Engineer: The target is a SigE family RNA polymerase sigma factor from Actinomycetes.

Target sequence: MDEQRAVRLRDSNEQLRAERIDVLFRRHYRGLLRLAVVMVGDREAAEDAVQEAFVSLHRNWRTLRDANAAEAYLRSAVLNRGRSWVRRQATQRAKRPLLLVQGARPPGPEDSTLVQEEVGSLVAAMRRLPRRQREVLACRYVLELSVSETAELLDITEGSVKTHTHRGLQALQQRIEVNR

Starting minibinder: MKKKTKNIIELEKAFKELQEMLDANPGLSFEERIDVIDEFLEEVWKKLDKYTPEERDRAYELFVMTIIRLLR

Here is the predicted structure of the unmutated complex.
Amino acid sequence: MDEQRAVRLRDSNEQLRAERIDVLFRRHYRGLLRLAVVMVGDREAAEDAVQEAFVSLHRNWRTLRDANAAEAYLRSAVLNRGRSWVRRQATQRAKRPLLLVQGARPPGPEDSTLVQEEVGSLVAAMRRLPRRQREVLACRYVLELSVSETAELLDITEGSVKTHTHRGLQALQQRIEVNR
Amino acid sequence: MKKKTKNIIELEKAFKELQEMLDANPGLSFEERIDVIDEFLEEVWKKLDKYTPEERDRAYELFVMTIIRLLR
Repeated sequence: MDEQRAVRLRDSNEQLRAERIDVLFRRHYRGLLRLAVVMVGDREAAEDAVQEAFVSLHRNWRTLRDANAAEAYLRSAVLNRGRSWVRRQATQRAKRPLLLVQGARPPGPEDSTLVQEEVGSLVAAMRRLPRRQREVLACRYVLELSVSETAELLDITEGSVKTHTHRGLQALQQRIEVNR
Repeated sequence: MKKKTKNIIELEKAFKELQEMLDANPGLSFEERIDVIDEFLEEVWKKLDKYTPEERDRAYELFVMTIIRLLR
């Protein structure tokens, strides 16, 4: 392979990567943020986890083969950072002297208060699920992944994804009915 | 100028038809309803890569409403 062809391949990859990171941010930021909120329950920590995932993507761009690998990387990074945050909170609960204060973001004008309350209640209920059920529901329904994509991301079987989906939704149903 | 895209119109129609089918079949068990919803969502999720962020937000809203109805 001559030097001129190798240079054009590198320049194309760098240009494609820069444009794809911007595209990935615009397409996936909100979904990844919703995933992070489900996992950590703290808006500020969720925003930090997503931002750190994109920083990590930028640092590790050389190892990614294509756009699908970049998307998978982001999802895994947010999951791993969310898991790590939850573990730290369980370990450091006695050492945290301040109440966590959730930053206020103005909601979109078209969002209804009734839908926002239902979403908030659903998210709160999901946070009380066992970890595996919560992660499966978040992947399937917050990240909008297929059963096979969820199984691959979480390193479990497709049968386990379906079982945890059924169990998780049953547990949520019981919690929603009790609140009513 | 908030115009609904063709994708949003199709999404809203598809979710409405799903809900009408579920409502017309009260004999389905909870697990059967999950399976019907999951098969429907598999097809919707395959198309999200072609959607704008606003279209994906709308799909998310419609999905959340579907899940809330399932859970009640």

Analyst: All the structures and binding effects here come from computation, not measurement.

Engineer: If Asp38Val and Tyr60Trp were the only differences from the starting binder, would binding remain the same?

Analyst: No, it is predicted to decrease sharply, so the start remains our baseline. Asp38, in binder helix 2, forms a salt bridge with target Arg140 and a hydrogen bond to Tyr141. Tyr60, in helix 3, rests against target Arg34. Valine cannot make those polar bonds and tryptophan needs more room, but the variant has no reliable placement, and neither substitution can be blamed alone.

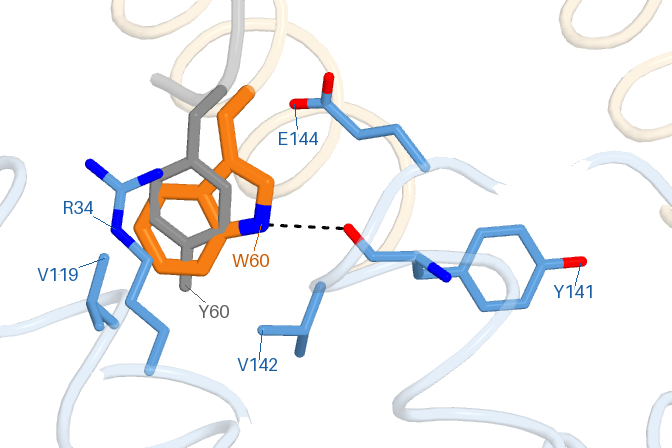
Tyr60Trp, with the old side chain gray, the new one orange, and target Arg34, Val119, Tyr141, Val142 and Glu144 blue. Throughout, dashed lines are the polar contacts of just the one model drawn; the text goes by what most predictions agree on, which may be fewer bonds.

Engineer: In what direction, if any, would Ile67Phe move binding?

Analyst: Predicted binding stays put. Ile67, in helix 3, only grazes target Leu122 and Leu169, whereas phenylalanine settles against Tyr141 and Leu169. Binder Arg56 meanwhile loses its packing against target Arg27. The ring brings no clear benefit, so isoleucine stays.

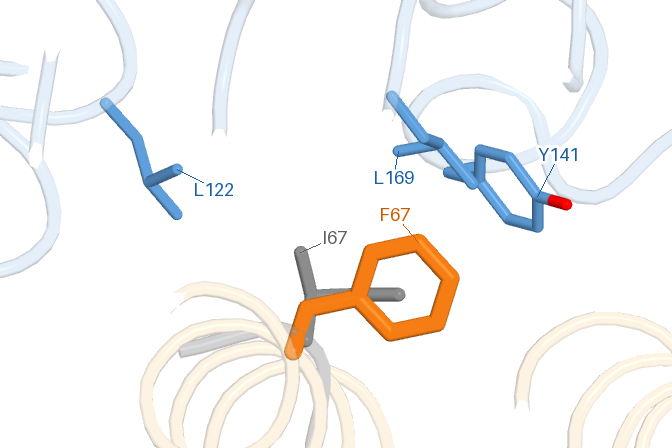
Ile67Phe beside target Leu122, Tyr141 and Leu169.

Engineer: Does binding get worse or better with Asp35Asn plus Glu42Gln?

Analyst: Most likely neither, by the prediction. Both remove a charge from helix 2. Asn35 keeps the hydrogen bond to target His166, but Gln42 gives up the salt bridge to Arg140, packing against Ser146 and a hydrogen bond to the Val147 backbone. Some packing fades elsewhere, while binder Tyr60 and Ile67 gain contact with target Val142 and Leu122, perhaps compensating. We keep the baseline.

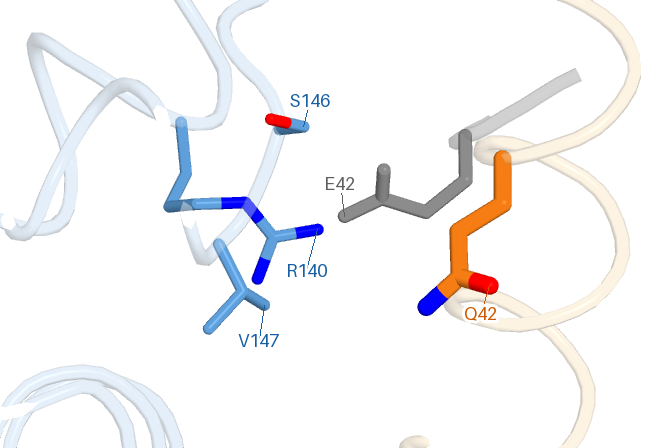
Glu42Gln beside target Arg140, Ser146 and Val147.

Engineer: How is the thermodynamic favourability of binding affected by Asp57Asn?

Analyst: It is essentially unaffected in the model. Asp57, in helix 3, lies against target Arg30 and forms salt bridges with Arg30 and Arg34. Asparagine makes just a hydrogen bond to Arg34, suggesting that a neutral polar group can suffice. Asp57 stays.

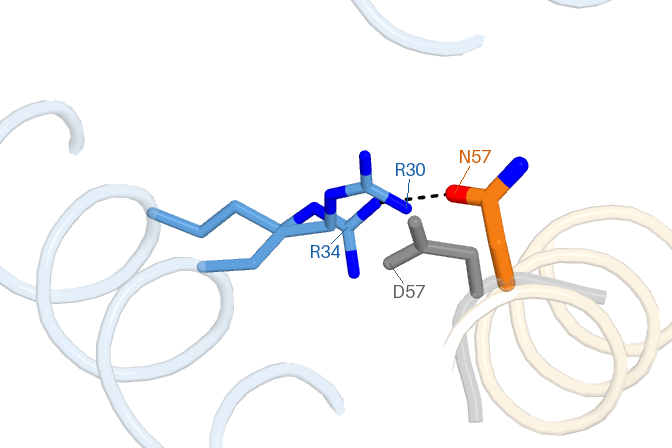
Asp57Asn beside target Arg30 and Arg34.

Engineer: If Leu71Asn were the only difference from the baseline, would binding remain the same?

Analyst: No, predicted binding would fall steeply. Leu71, at the end of helix 3, nestles among target Leu169, Leu172, Gln173 and Ile176. The variant cannot be placed with confidence, but a polar amide probably suits this largely hydrophobic patch poorly. We keep leucine.

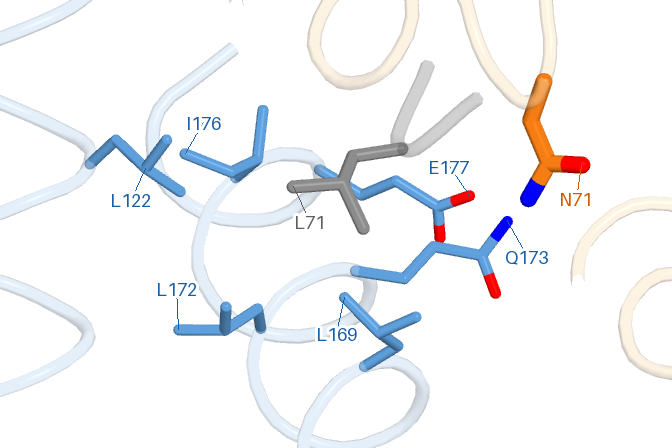
Leu71Asn, overlaid on the baseline's pose, with target Leu169, Leu172, Gln173 and Ile176 among its neighbours.

Engineer: Which way, if any, would Asp57Leu move binding?

Analyst: Far downward, the prediction says, so it is dropped. Leucine cannot reproduce aspartate's salt bridges to target Arg30 and Arg34, and no dependable bound arrangement emerges. Since asparagine is tolerated, the likely problem is a greasy side chain beside the arginines, more than the missing charge.

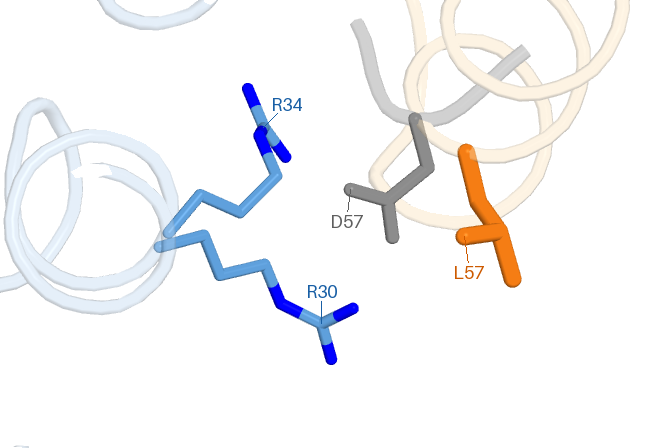
Asp57Leu beside target Arg30 and Arg34.

Engineer: Is binding worse or better with Phe30Asn?

Analyst: Worse, going by the model. Phe30, in helix 2, spreads across target Leu169, Gln170 and Gln173. Asparagine offers a hydrogen bond to Gln173, which apparently cannot replace the ring's broad contact, even with binder Tyr60 now touching target Val142. Phe30 stays.

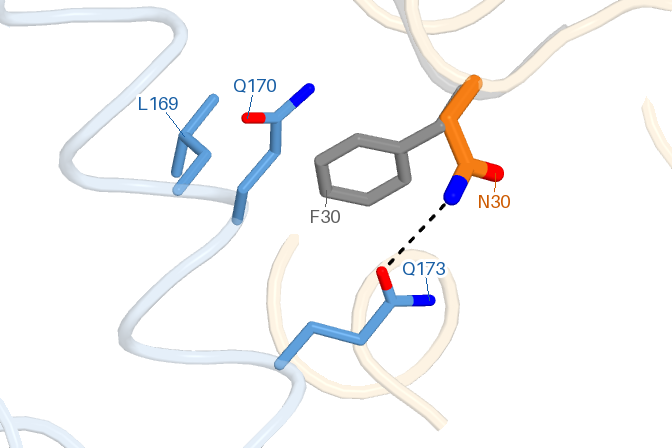
Phe30Asn beside target Leu169, Gln170 and Gln173.

Engineer: What does Glu31Asn do to the favourability of binding?

Analyst: The computed favourability goes up. Glu31, in helix 2, leans on target His166. Asparagine preserves that contact and adds a hydrogen bond to Gln170, although binder Arg56 stops packing against target Arg27. The shorter, neutral amide seems to fit this polar spot better. Asn31 enters the baseline.

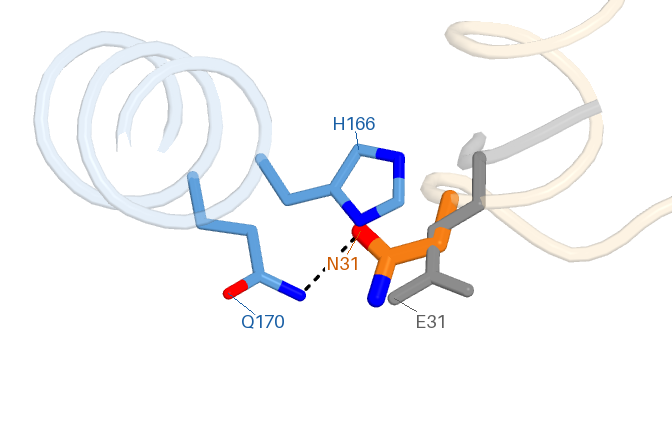
Glu31Asn beside target His166 and Gln170.

Engineer: With Asp57Glu as the only difference from that new baseline, would binding remain the same?

Analyst: Yes, it is expected to stay about the same. In this baseline's model, Asp57 has no stable target contact, while the longer glutamate reaches Arg30 and Arg34 to form salt bridges. Binder Asp49 also comes near target Glu71, and that repulsion may offset the gain. We keep aspartate.

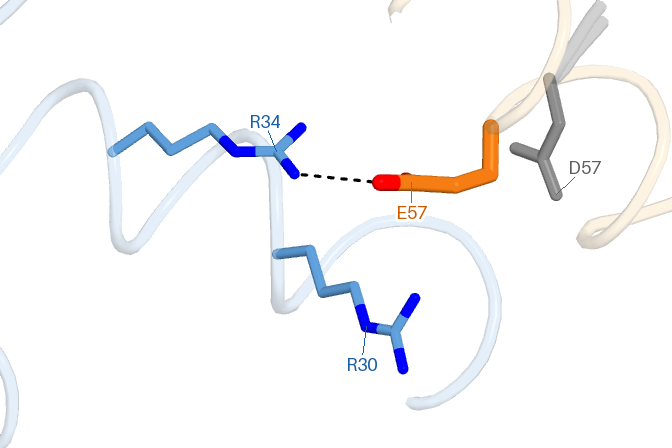
Asp57Glu beside target Arg30 and Arg34.

Engineer: In what direction, if any, would Pro53Leu with Val64Met move binding?

Analyst: Upward, as modelled. Both sit in helix 3. Pro53 has no lasting contact, whereas leucine meets target Arg27. Val64 touches target Val119, and methionine extends to Leu122 as well. Nearby, binder Asp38 and Trp45 gain packing against target Tyr141 and Arg140 respectively, and binder Phe63 shifts from Tyr141 to Glu144. Fuller hydrophobic contact plausibly helps, though this round cannot divide the credit. Both substitutions are carried forward.

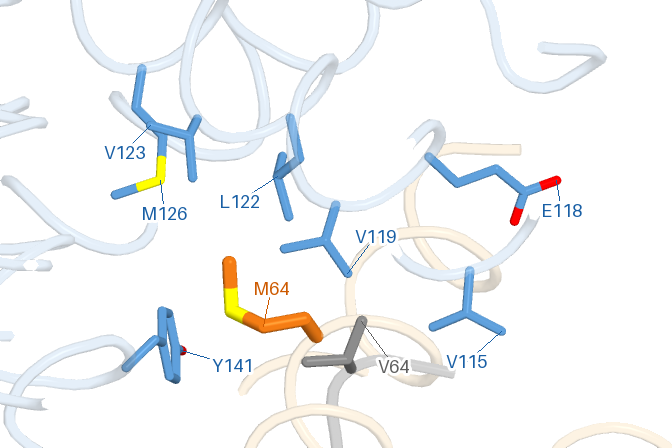
Val64Met amid target residues including Val119, Leu122 and Tyr141.

Engineer: Does Ile67Leu make binding worse or better?

Analyst: Neither, according to the prediction. Ile67 now sits against target Leu122 and Tyr141, and leucine, equally large and hydrophobic, does likewise. Binder Asp38 loses its packing against Tyr141 at little apparent cost. The baseline stands.

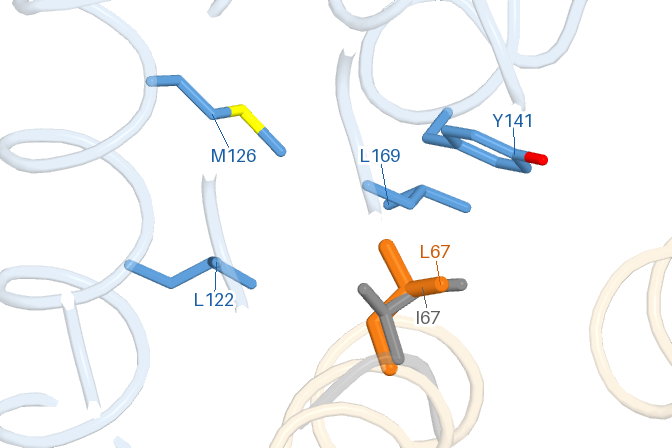
Ile67Leu beside target Leu122, Met126, Tyr141 and Leu169.

Engineer: How does Phe63Ser affect the thermodynamic favourability of binding?

Analyst: It is predicted to go up. Phe63, in helix 3, presses against target Glu144. Serine makes no persistent contact, but binder Met64 now reaches target Tyr141. Removing a bulky ring from beside a charged group may let its neighbours settle better, though the contacts explain this only partly. Ser63 joins the baseline.

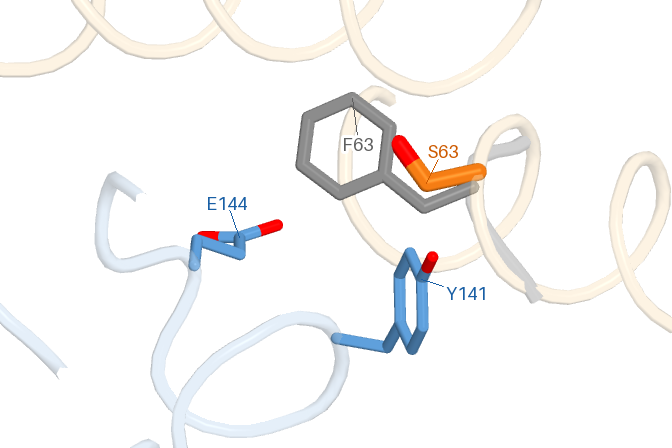
Phe63Ser beside target Tyr141 and Glu144.

Engineer: If Arg69Lys were the only change, would binding remain the same?

Analyst: Yes, modelled binding is about the same. Neither side chain engages the target steadily from this helix 3 position, and the positive charge is conserved. Arg69 stays.

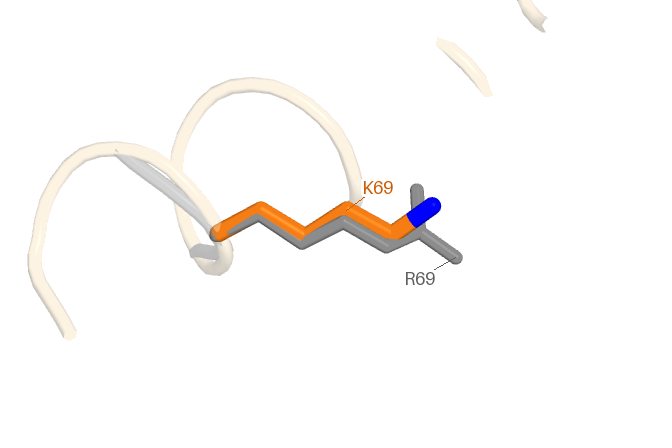
Arg69Lys, with no target residue near enough to draw.

Engineer: Which way, if any, would Leu48Gln move binding?

Analyst: In no clear direction, by the prediction. Leu48, in helix 2, lies against target Glu144, and glutamine hydrogen-bonds to it instead. That looks like an even trade, so the baseline keeps leucine.

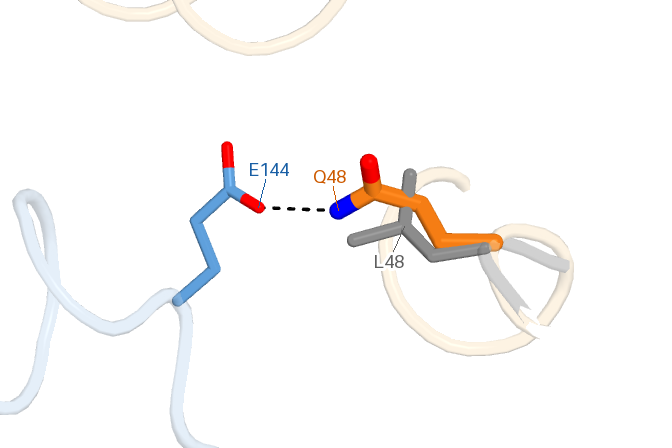
Leu48Gln beside target Glu144.

Engineer: Does binding get worse or better with Asp57Gly plus Ile67Val?

Analyst: Worse is the prediction. In the current baseline, Asp57 packs against target Arg30 and pairs with the charges of Arg30 and Arg34. Glycine loses all of this and may also loosen helix 3. The smaller Val67 still touches target Leu122 and Tyr141, while binder Asp38 loses its packing against Tyr141. Either substitution could contribute, and neither is kept.

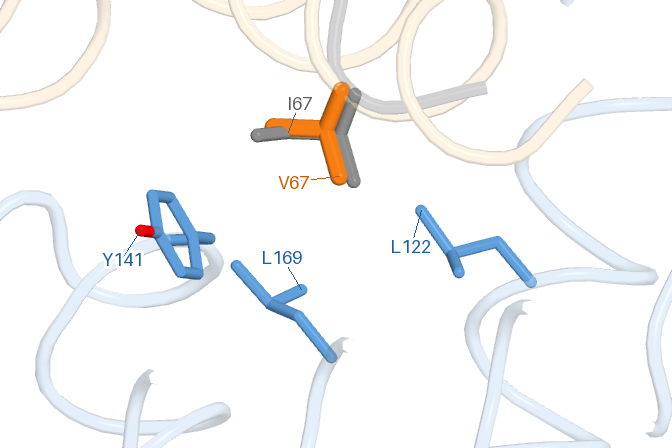
Ile67Val beside target Leu122, Tyr141 and Leu169.

Engineer: Which design ranks best overall?

Analyst: The one carrying Glu31Asn, Pro53Leu, Phe63Ser and Val64Met. It is predicted to bind far better than the start, with a confidently modelled interface.

Its sequence: MKKKTKNIIELEKAFKELQEMLDANPGLSFNERIDVIDEFLEEVWKKLDKYTLEERDRAYELSMMTIIRLLR

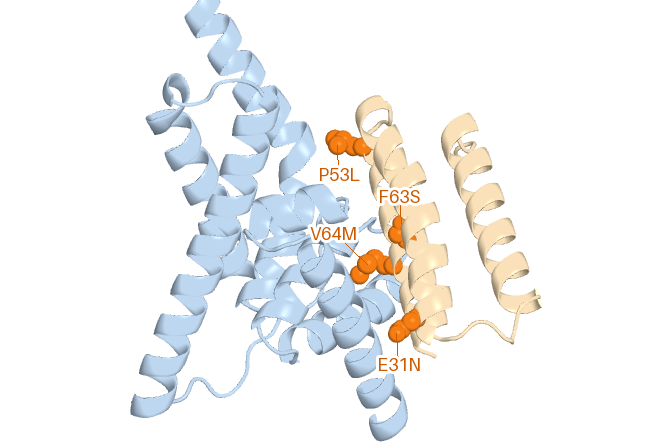
The whole final complex, with the target pale blue, the binder pale orange, and side chains that differ from the start as orange spheres.

Engineer: What does this target want from a binder?

Analyst: The predictions favour large hydrophobic side chains at binder positions 30 and 71, against the target helix bearing Leu169. They also favour nonpolar packing around target Val119, Leu122 and Tyr141, supplied by binder Met64, Ile67 and Ile68, though Met64's benefit is seen only together with Leu53. A small side chain, serine, is preferred to phenylalanine at 63.

Among polar contacts, they favour binder Asn31 beside target His166 and Gln170, and an acid or amide at 57 facing target Arg30 and Arg34. Binder Asp38 and Glu42 pair with target Arg140, though Glu42's charge appears dispensable when changed alongside Asp35. Positions 48, 67 and 69 tolerate the single substitutions tried, without gain.

The predictions argue against asparagine at 30 or 71, leucine at 57, and the pairs Asp38Val with Tyr60Trp and Asp57Gly with Ile67Val.